Scientist: The target is a MarR-family DNA-binding transcriptional regulator from Eubacteriales, possibly just one domain of it. The binder is a 63-residue minibinder.

Target sequence: MLNSFDILINGHQFKKLYEREYDWVMKKYNLKKIEIEILYFISQCGEHNTAKDIAQIQYISKAHISNSIEDLSHKKYISVIGDSTDRRYMHLNVTESASPVIEDIEKVREHLLDILFHNITEEESELMIRISKKIVDNISEELK

Starting binder sequence: SDEKAIQAFIEFLADFLGGAKKIQDKKESSPDPDSPEVRREAVRLAREAFLDHLVKFSERLSQ

The predicted pose of the binder on its target:
């Protein structure tokens, strides 16, 4: 049975693992951890690509978002697009210059996924999906 | 506490399921949802959503 201490320790241990695995990317491109997270999110998010969207989804302060967007734009990894009276609503897109950075981020993500799911089969992951759906369905049925 | 552990587990399940459901959104005109390829992609998306959850969870712990 999981308890709060085990979950809290695992969260801190994952943070240590995450920072260790991304260290070479951070050094290679002179990027902070938060900037890597923002850049990758922009590369994946499609139409939810404004600074306001990022701050809400990633639980990042307005100051950190603003500083990160400024640095990424200065390095030419993102472009800021659109007419907006509020900078938080301007759209952000990755540039072709970001392609090598995103590729390296994807390598680290793949490695992290391999570590996390090393002894977990696809069948076990499918079981987790099915269990999750059953729980959601039970809640929905009860609320009818 | 145990309440926080239960909440984290529920959020994990929700994100894991949410990742898997993305395959349905992408494959509106797709072939059989039970095909090995579709199921494997759903697992991939669920695992990526789990990783994203761990990143968010670890950041909340270090606020």
């Amino acid at each position: 049975m999981l308890n709060s201490f085990d979950i809290l320790i695992n969260g801190h241990q994952f943070k240590k693992l995450y920072e260790r695995e991304y260290d070479w990317v951070m050094k290679k491109y002179n990027l902070k951890k938060i900037e890597i997270e923002i850049l990758y999110f922009i590369s994946q998010c499609g139409e939810h690509n404004t600074a306001k969207d990022i701050a809400q989804i990633q639980y990042i302060s307005k100051a950190h978002i603003s500083n990160s967007i400024e640095d990424l734009s200065h390095k030419k990894y993102i472009s800021v697009i659109g007419d907006s009276t509020d900078r938080r609503y301007m759209h952000l897109n990755v540039t072709e210059s970001a392609s090598p950075v995103i590729e390296d981020i994807e390598k680290v993500r793949e490695h992290l996924l391999d570590i996390l799911f090393h002894n977990i089969t696809e069948e076990e992951s499918e079981l987790m999906i099915r269990i999750s759906k059953k729980i959601v369905d039970n809640i929905s049925e009860e609320l009818k | 506490s145990d309440e926080k552990a239960i909440q984290a587990f529920i959020e994990f399940l929700a994100d894991f399921l949410g990742g898997a459901k993305k395959i349905q959104d992408k494959k509106e005109s797709s072939p059989d949802p039970d095909s090995p390829e579709v199921r494997r992609e759903a697992v991939r998306l669920a695992r990526e959503a789990f990783l994203d959850h761990l990143v968010k969870f670890s950041e909340r712990l270090s606020q």

Where does the binder sit?

Colleague: Its two helices lie across a largely helical site. This includes target S4 to Y18, the stretch from target R109 to V136, and target K33 and Y59. There are no binding data here: every structure and effect is a computed prediction.

Scientist: Each mutant edits the current lead, initially the starting binder. Does A5->V + A20->L + F50->L make it stick better?

Colleague: No, predicted binding stays roughly where it is. In the first helix, binder V5 adds target I7 to its contact with S4, while binder L20 only grazes target I129. In the second, binder L50 keeps target F117 but loses L116. Small gains and losses may cancel, and the current lead stays.

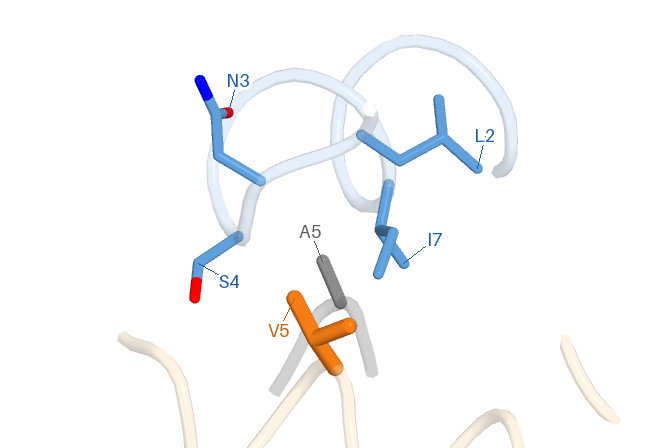
A5->V beside target L2, N3, S4 and I7, with the old side chain gray, the new one orange and target residues blue. Dashes in these pictures mark polar contacts in a single prediction; the text counts only contacts that most of the models share.

Scientist: True or false: R40->K + K56->E + S62->A strengthens binding.

Colleague: False; predicted binding is essentially unchanged. Binder K40 rests on target E122 as the arginine does, and binder E56 meets target Y59. Binder A62 still touches target K15 but cannot make the serine's hydrogen bond, which seems dispensable here.

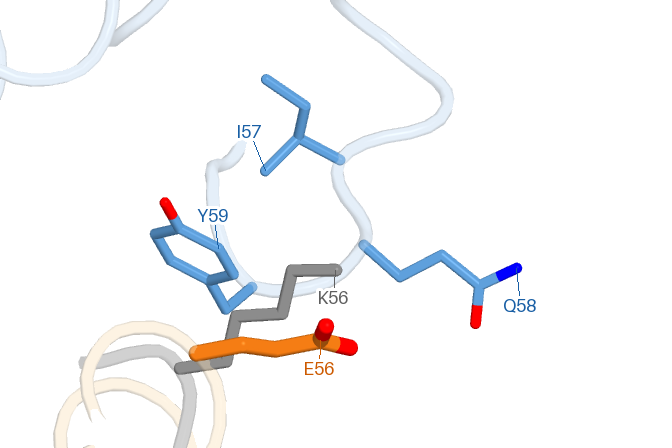
K56->E beside target I57, Q58 and Y59.

Scientist: With L13->M + L51->E + K56->I, would the binder hold on more firmly?

Colleague: No, far less firmly in the prediction, which finds no reliable placement. Binder L13 normally lies on target S132 and I135, and binder L51 nestles among target F14, R109, L112, L113 and L116. Burying a charge in that mostly oily patch is the likeliest problem, though the edits aren't separated.

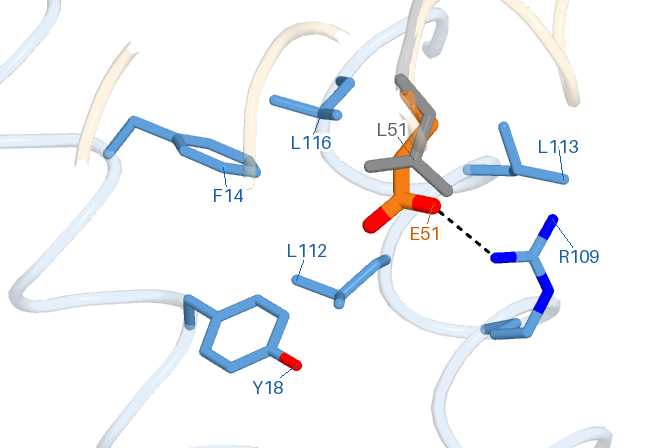
L51->E among target F14, Y18, R109, L112, L113 and L116.

Scientist: Say we introduce F12->H + V43->R + E48->V. Gain, loss or no real change?

Colleague: A predicted loss, with the docking left uncertain. Binder F12 and E48 only brush the target, whereas binder V43 sits against target S125 and E126. Arginine might be too bulky there, despite the nearby acid.

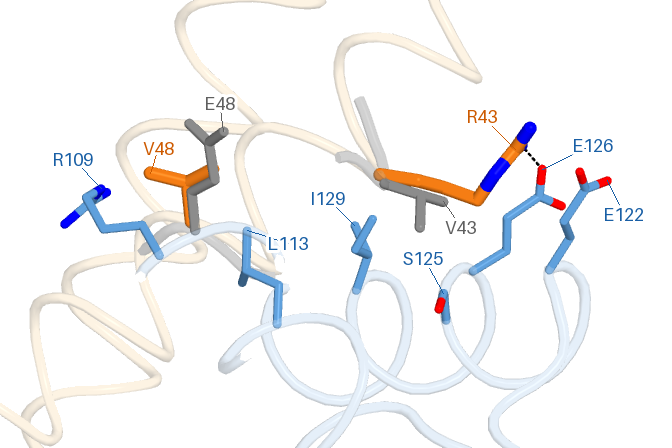
V43->R and E48->V near target R109, L113, E122, S125, E126 and I129.

Scientist: Characterise the binding outcome of R47->L + V55->A + R60->Q.

Colleague: Impaired binding is predicted, and no clear arrangement emerges. Binder R47 lies on target F117 and hydrogen-bonds to target S125 and the backbone of I120 and T121. Leucine cannot make those bonds. Alanine also offers target F14 and Y18 less surface than binder V55, and binder R60's contact with target Y59 is at risk, so several causes are possible.

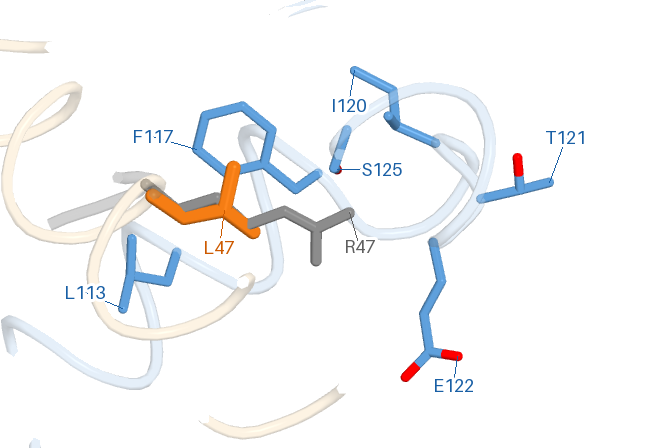
R47->L near target L113, F117, I120, T121, E122 and S125.

Scientist: What is the effect of A5->W + F16->D + R47->P?

Colleague: Very unfavourable: predicted binding suffers badly, and the complex is ill-defined. Tryptophan may crowd target S4, aspartate puts a charge where binder F16 covers target M128 and I129, and proline tends to break helices.

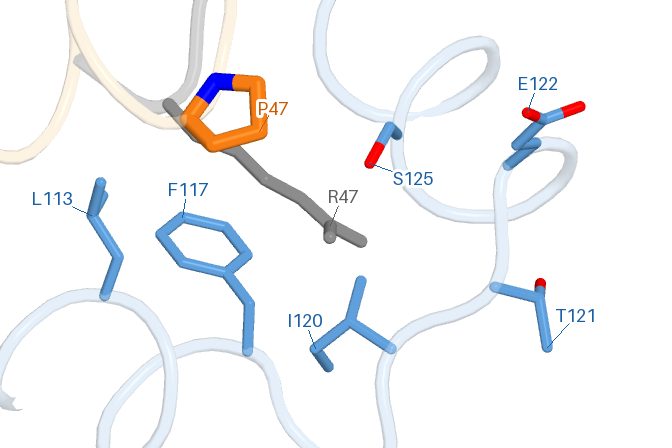
R47->P near target L113, F117, I120, T121, E122 and S125.

Scientist: Does D2->S + R47->H + L51->M improve the grip?

Colleague: No, the computed grip is about the same. Binder position 2 still only skims target S4. Binder H47 loses the bonds to the target backbone but keeps target F117 and the hydrogen bond to S125. Binder M51 retains the leucine's partners except target F14, so another flexible hydrophobic residue apparently suits that patch.

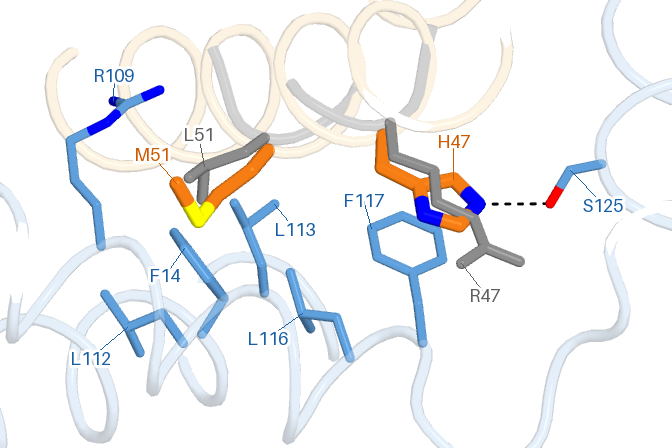
L51->M and R47->H with target F14, R109, L112, L113, L116, F117 and S125.

Scientist: True or false: R47->K + L54->K + E59->A tightens binding.

Colleague: False; predicted binding gets weaker, without a dependable pose. Lysine has fewer hydrogen-bonding options than binder R47. Binder K54 brings a charge to where leucine meets target F14 and L116, and binder A59 cannot form the salt bridge to target K33. Any of these could contribute.

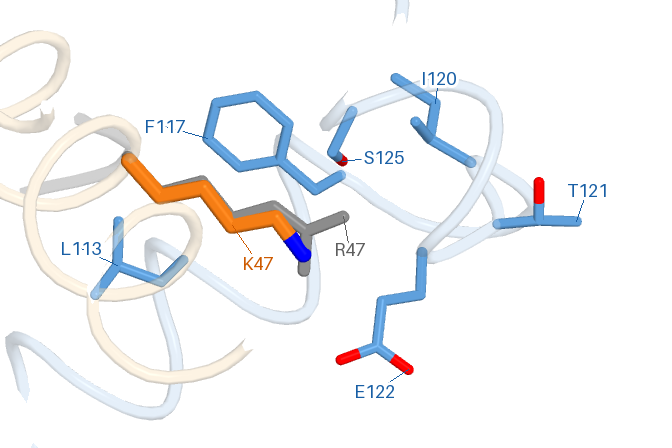
R47->K beside target L113, F117, I120, T121, E122 and S125.

Scientist: Would F12->M + R47->K + E59->D hold the target more firmly?

Colleague: No, about as firmly as before in the model. Binder M12 has no lasting contact, and binder D59 keeps the salt bridge to target K33. Binder K47 touches target F117 without any of the arginine's hydrogen bonds. Since lysine is tolerated here, the previous loss more likely involves binder position 54 or 59.

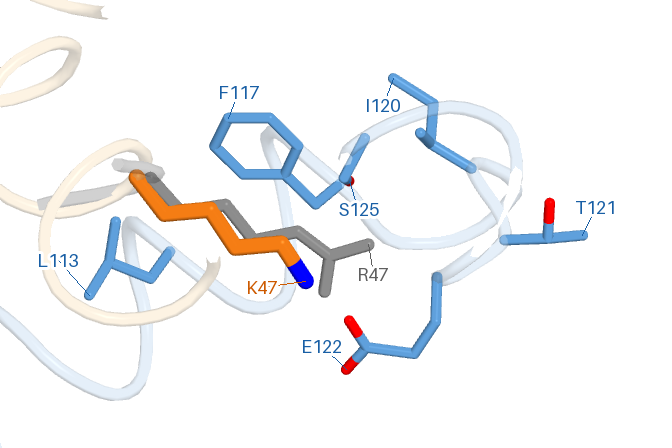
R47->K with target L113, F117, I120, T121, E122 and S125.

Scientist: Suppose we make R47->Y + L51->A + R60->K. Gain, loss or neither?

Colleague: A large predicted loss, with no trustworthy placement. Alanine probably leaves a hollow where binder L51 fills the patch around target L112, L113 and L116. Tyrosine may also fit poorly beside target F117. The lysine at binder position 60, near target Y59, looks milder.

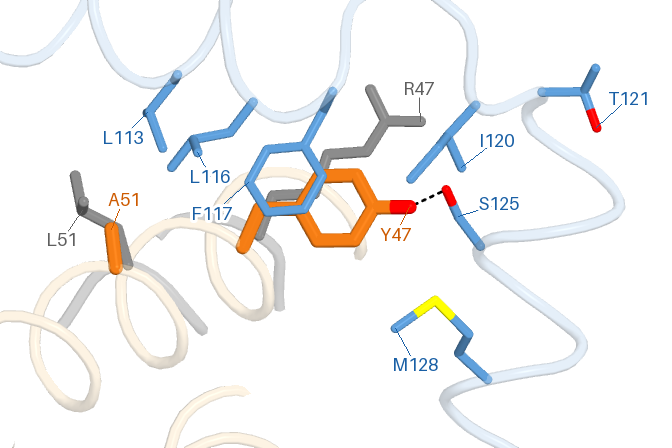
R47->Y and L51->A near target L113, L116, F117, I120, T121, S125 and M128.

Scientist: How would you describe binding after F12->M + L17->R + A42->P?

Colleague: Impaired, by prediction, and the docking is unresolved. F12->M also appears in a neutral mutant, so suspicion falls on the others. Arginine replaces binder L17, which lies on target V136 and the positively charged K133, and proline may distort the binder's second helix near target I129.

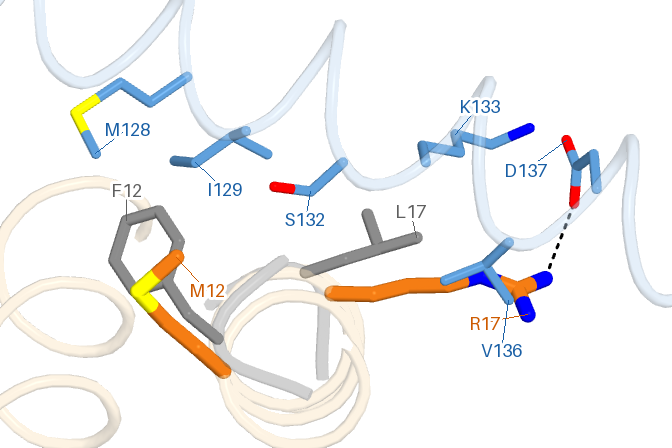
L17->R and F12->M near target M128, I129, S132, K133, V136 and D137.

Scientist: Characterise the effect of F9->Y + L17->M + L54->F on binding.

Colleague: Strongly favourable: predicted binding improves greatly. Binder F9 has no consistent partner, but Y9 packs against target L2 and I7. Binder M17 moves from the leucine's partners, target K133 and V136, to S132 and I135. Binder F54 keeps target F14 and loses L116, while binder A5 gains target L8. Better seating of the first helix may explain the gain, though no edit is isolated. All three carry forward into the new current lead.

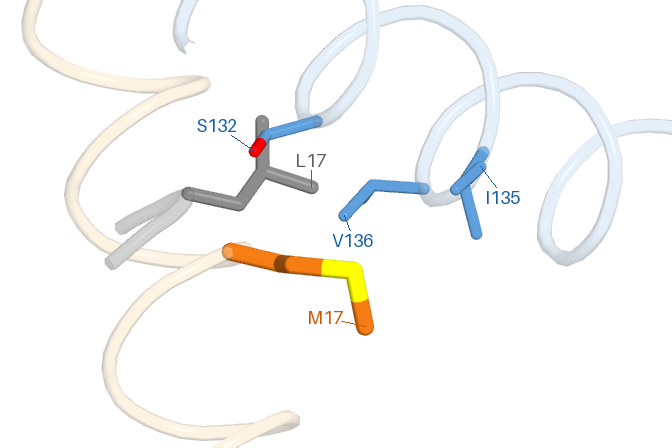
L17->M with target S132, I135 and V136, the old binder superimposed on the new pose.

Scientist: Does D15->H + D25->N + E59->L help it stick?

Colleague: No, predicted binding is much worse, and the binder shifts. Neither binder H15 nor N25 keeps a stable contact, and the salt bridge from binder D25 to target K133 disappears. Binder L59 touches target K33 and E37 but gives up the glutamate's salt bridges to target K15 and K33. Removing acids beside these lysines plausibly costs more than the new packing returns.

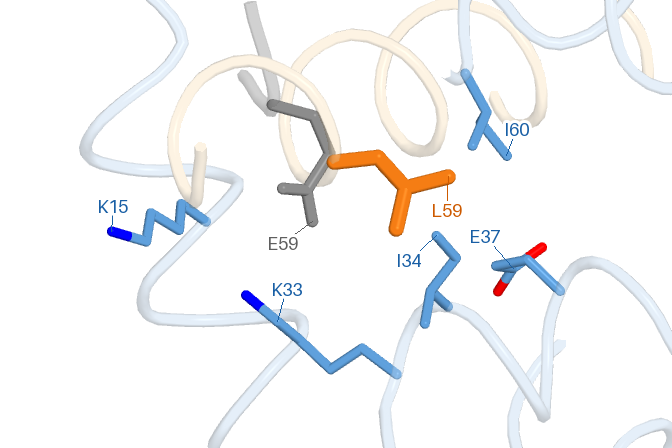
E59->L near target K15, K33, I34, E37 and I60.

Scientist: True or false: I6->V + L61->Q + S62->V makes binding stronger.

Colleague: False; it is predicted to be far weaker, with no settled pose. Binder I6 touches target S4, and binder L61 covers target I7, L8 and G11, a nonpolar surface that probably suits glutamine poorly. Valine cannot make binder S62's hydrogen bond to target K15, but neither can the alanine tolerated earlier.

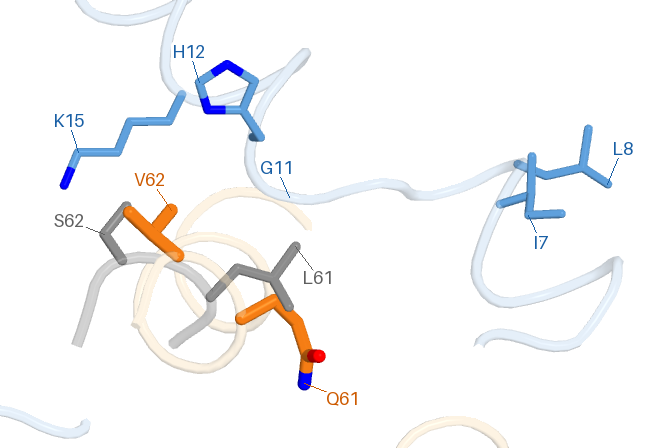
L61->Q and S62->V near target I7, L8, G11, H12 and K15.

Scientist: Would the binder hold more firmly with F54->V + F57->W + S58->Y?

Colleague: No, much less firmly in the model, and its position shifts. Binder V54 still touches target F14. Binder W57 trades target I7 for I9, and binder Y58 leaves target G11 for F14 while keeping K15. Glycine allows a helix to approach closely, so the larger rings may be pushing the binder out of place.

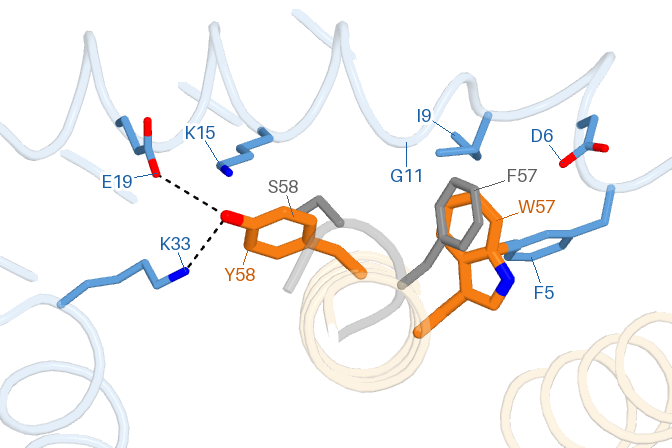
S58->Y and F57->W with target F5, D6, I9, G11, K15, E19 and K33.

Scientist: Say we build in Y9->W + Q24->T + R47->Y. Gain, loss or little change?

Colleague: A large computed loss, and the placement is unreliable. Tryptophan may not fit where binder Y9 meets target L2 and I7, and threonine has less reach than binder Q24 toward target I129 and K133. Both mutants containing R47->Y fare very badly, which casts suspicion on it without isolating it.

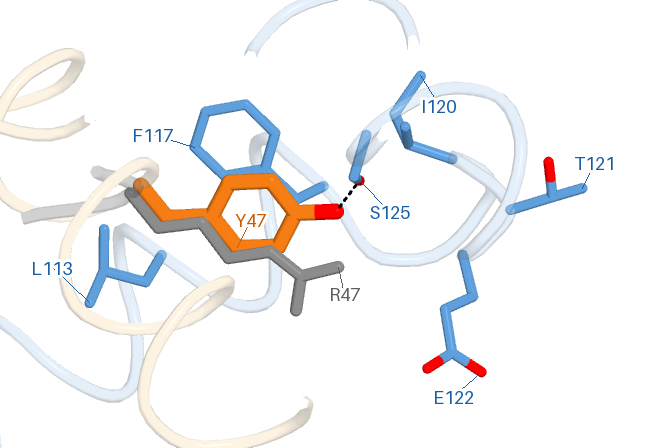
R47->Y beside target L113, F117, I120, T121, E122 and S125.

Scientist: What is the binding outcome of D25->E + F54->L + K56->I?

Colleague: Improved binding is predicted. Restoring binder L54 recovers target L116 alongside F14, suggesting the phenylalanine isn't needed for the earlier gain. Binder I56 packs against target Y59, whereas the lysine touches Q58, and binder Q63 gains a hydrogen bond to that tyrosine's backbone. Binder E25 loses the salt bridge to target K133 and sits near the like-charged target D137, so its contacts don't explain the improvement. This mutant becomes the current lead.

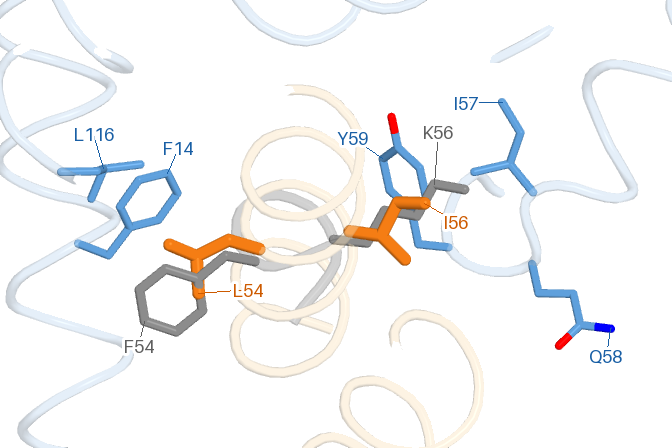
F54->L and K56->I with target F14, I57, Q58, Y59 and L116.

Scientist: How does D2->Y + F16->L + K21->F affect binding?

Colleague: Very unfavourably, according to the prediction. Binder Y2 loses the aspartate's hydrogen bond to target S4, and binder L16 leaves target M128 and merely grazes S132. Binder F21 keeps neither the lysine's packing on target K133 and V136 nor its salt bridge to D137. The first helix seems to loosen along its length.

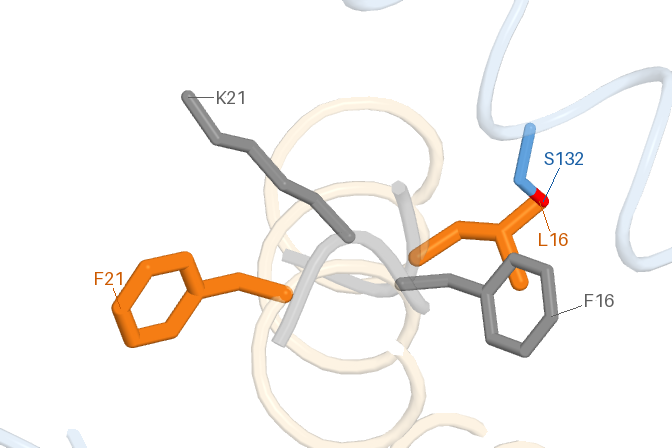
K21->F and F16->L with target S132, the old binder superimposed on the new pose.

Scientist: Does E48->F + I56->K + L61->M make it bind better?

Colleague: No, predicted binding is much worse. Binder F48 gains packing on target R109 and L113, and binder K56 still touches target Y59. But binder M61 keeps only target L8, losing I7 and G11, and binder A5, I6 and Y9 lose contacts in the same region. Loosening there may outweigh the added packing.

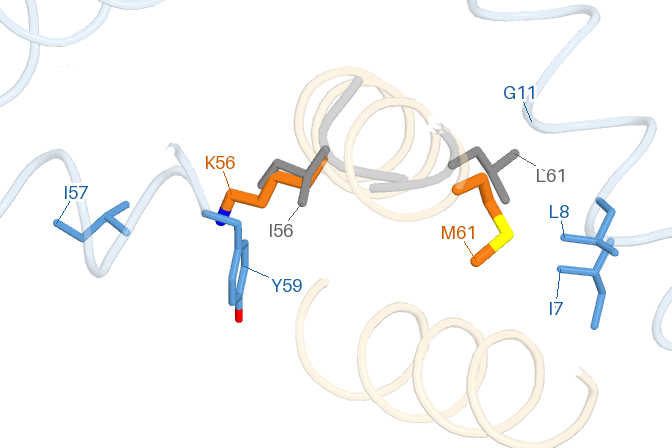
L61->M and I56->K with target I7, L8, G11, I57 and Y59.

Scientist: Which design comes out best overall?

Colleague: The starting binder with F9->Y + L17->M + D25->E + K56->I. It is predicted to bind far better than the start, with a confidently modelled interface.

Final binder sequence: SDEKAIQAYIEFLADFMGGAKKIQEKKESSPDPDSPEVRREAVRLAREAFLDHLVIFSERLSQ

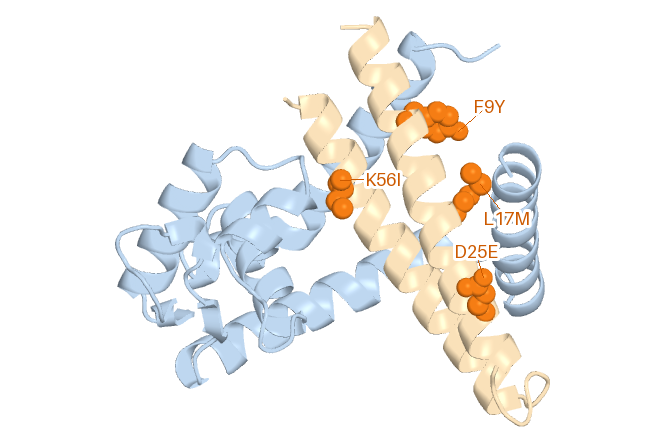
The whole final complex, with the target pale blue, the binder pale orange and side chains that differ from the start as orange spheres.

Scientist: So what does this target want from a binder?

Colleague: The predictions favour a hydrophobic core on the binder's second helix: leucine or methionine at 51 for the patch around target L112, L113 and L116, and leucine at 54 for target F14 and L116. Further along, they favour binder F57 and L61 over target I7 and G11, with a small residue at 58 and isoleucine at 56 against target Y59. On the first helix, they favour binder Y9 against target L2 and I7, F16 on target M128, and M17 on target S132 and I135.

Among polar contacts, they favour an acid at binder position 59 for target K33 and lysine at 21 for target D137. Binder position 47 accepts arginine, histidine or lysine beside target F117.

Since the edits come in groups, individual preferences remain inferences. With that caveat, the predictions argue against charged or polar residues on the hydrophobic patches, shrinking binder L51, tyrosine at binder position 47, extra bulk near target G11, and prolines within the binder's helices.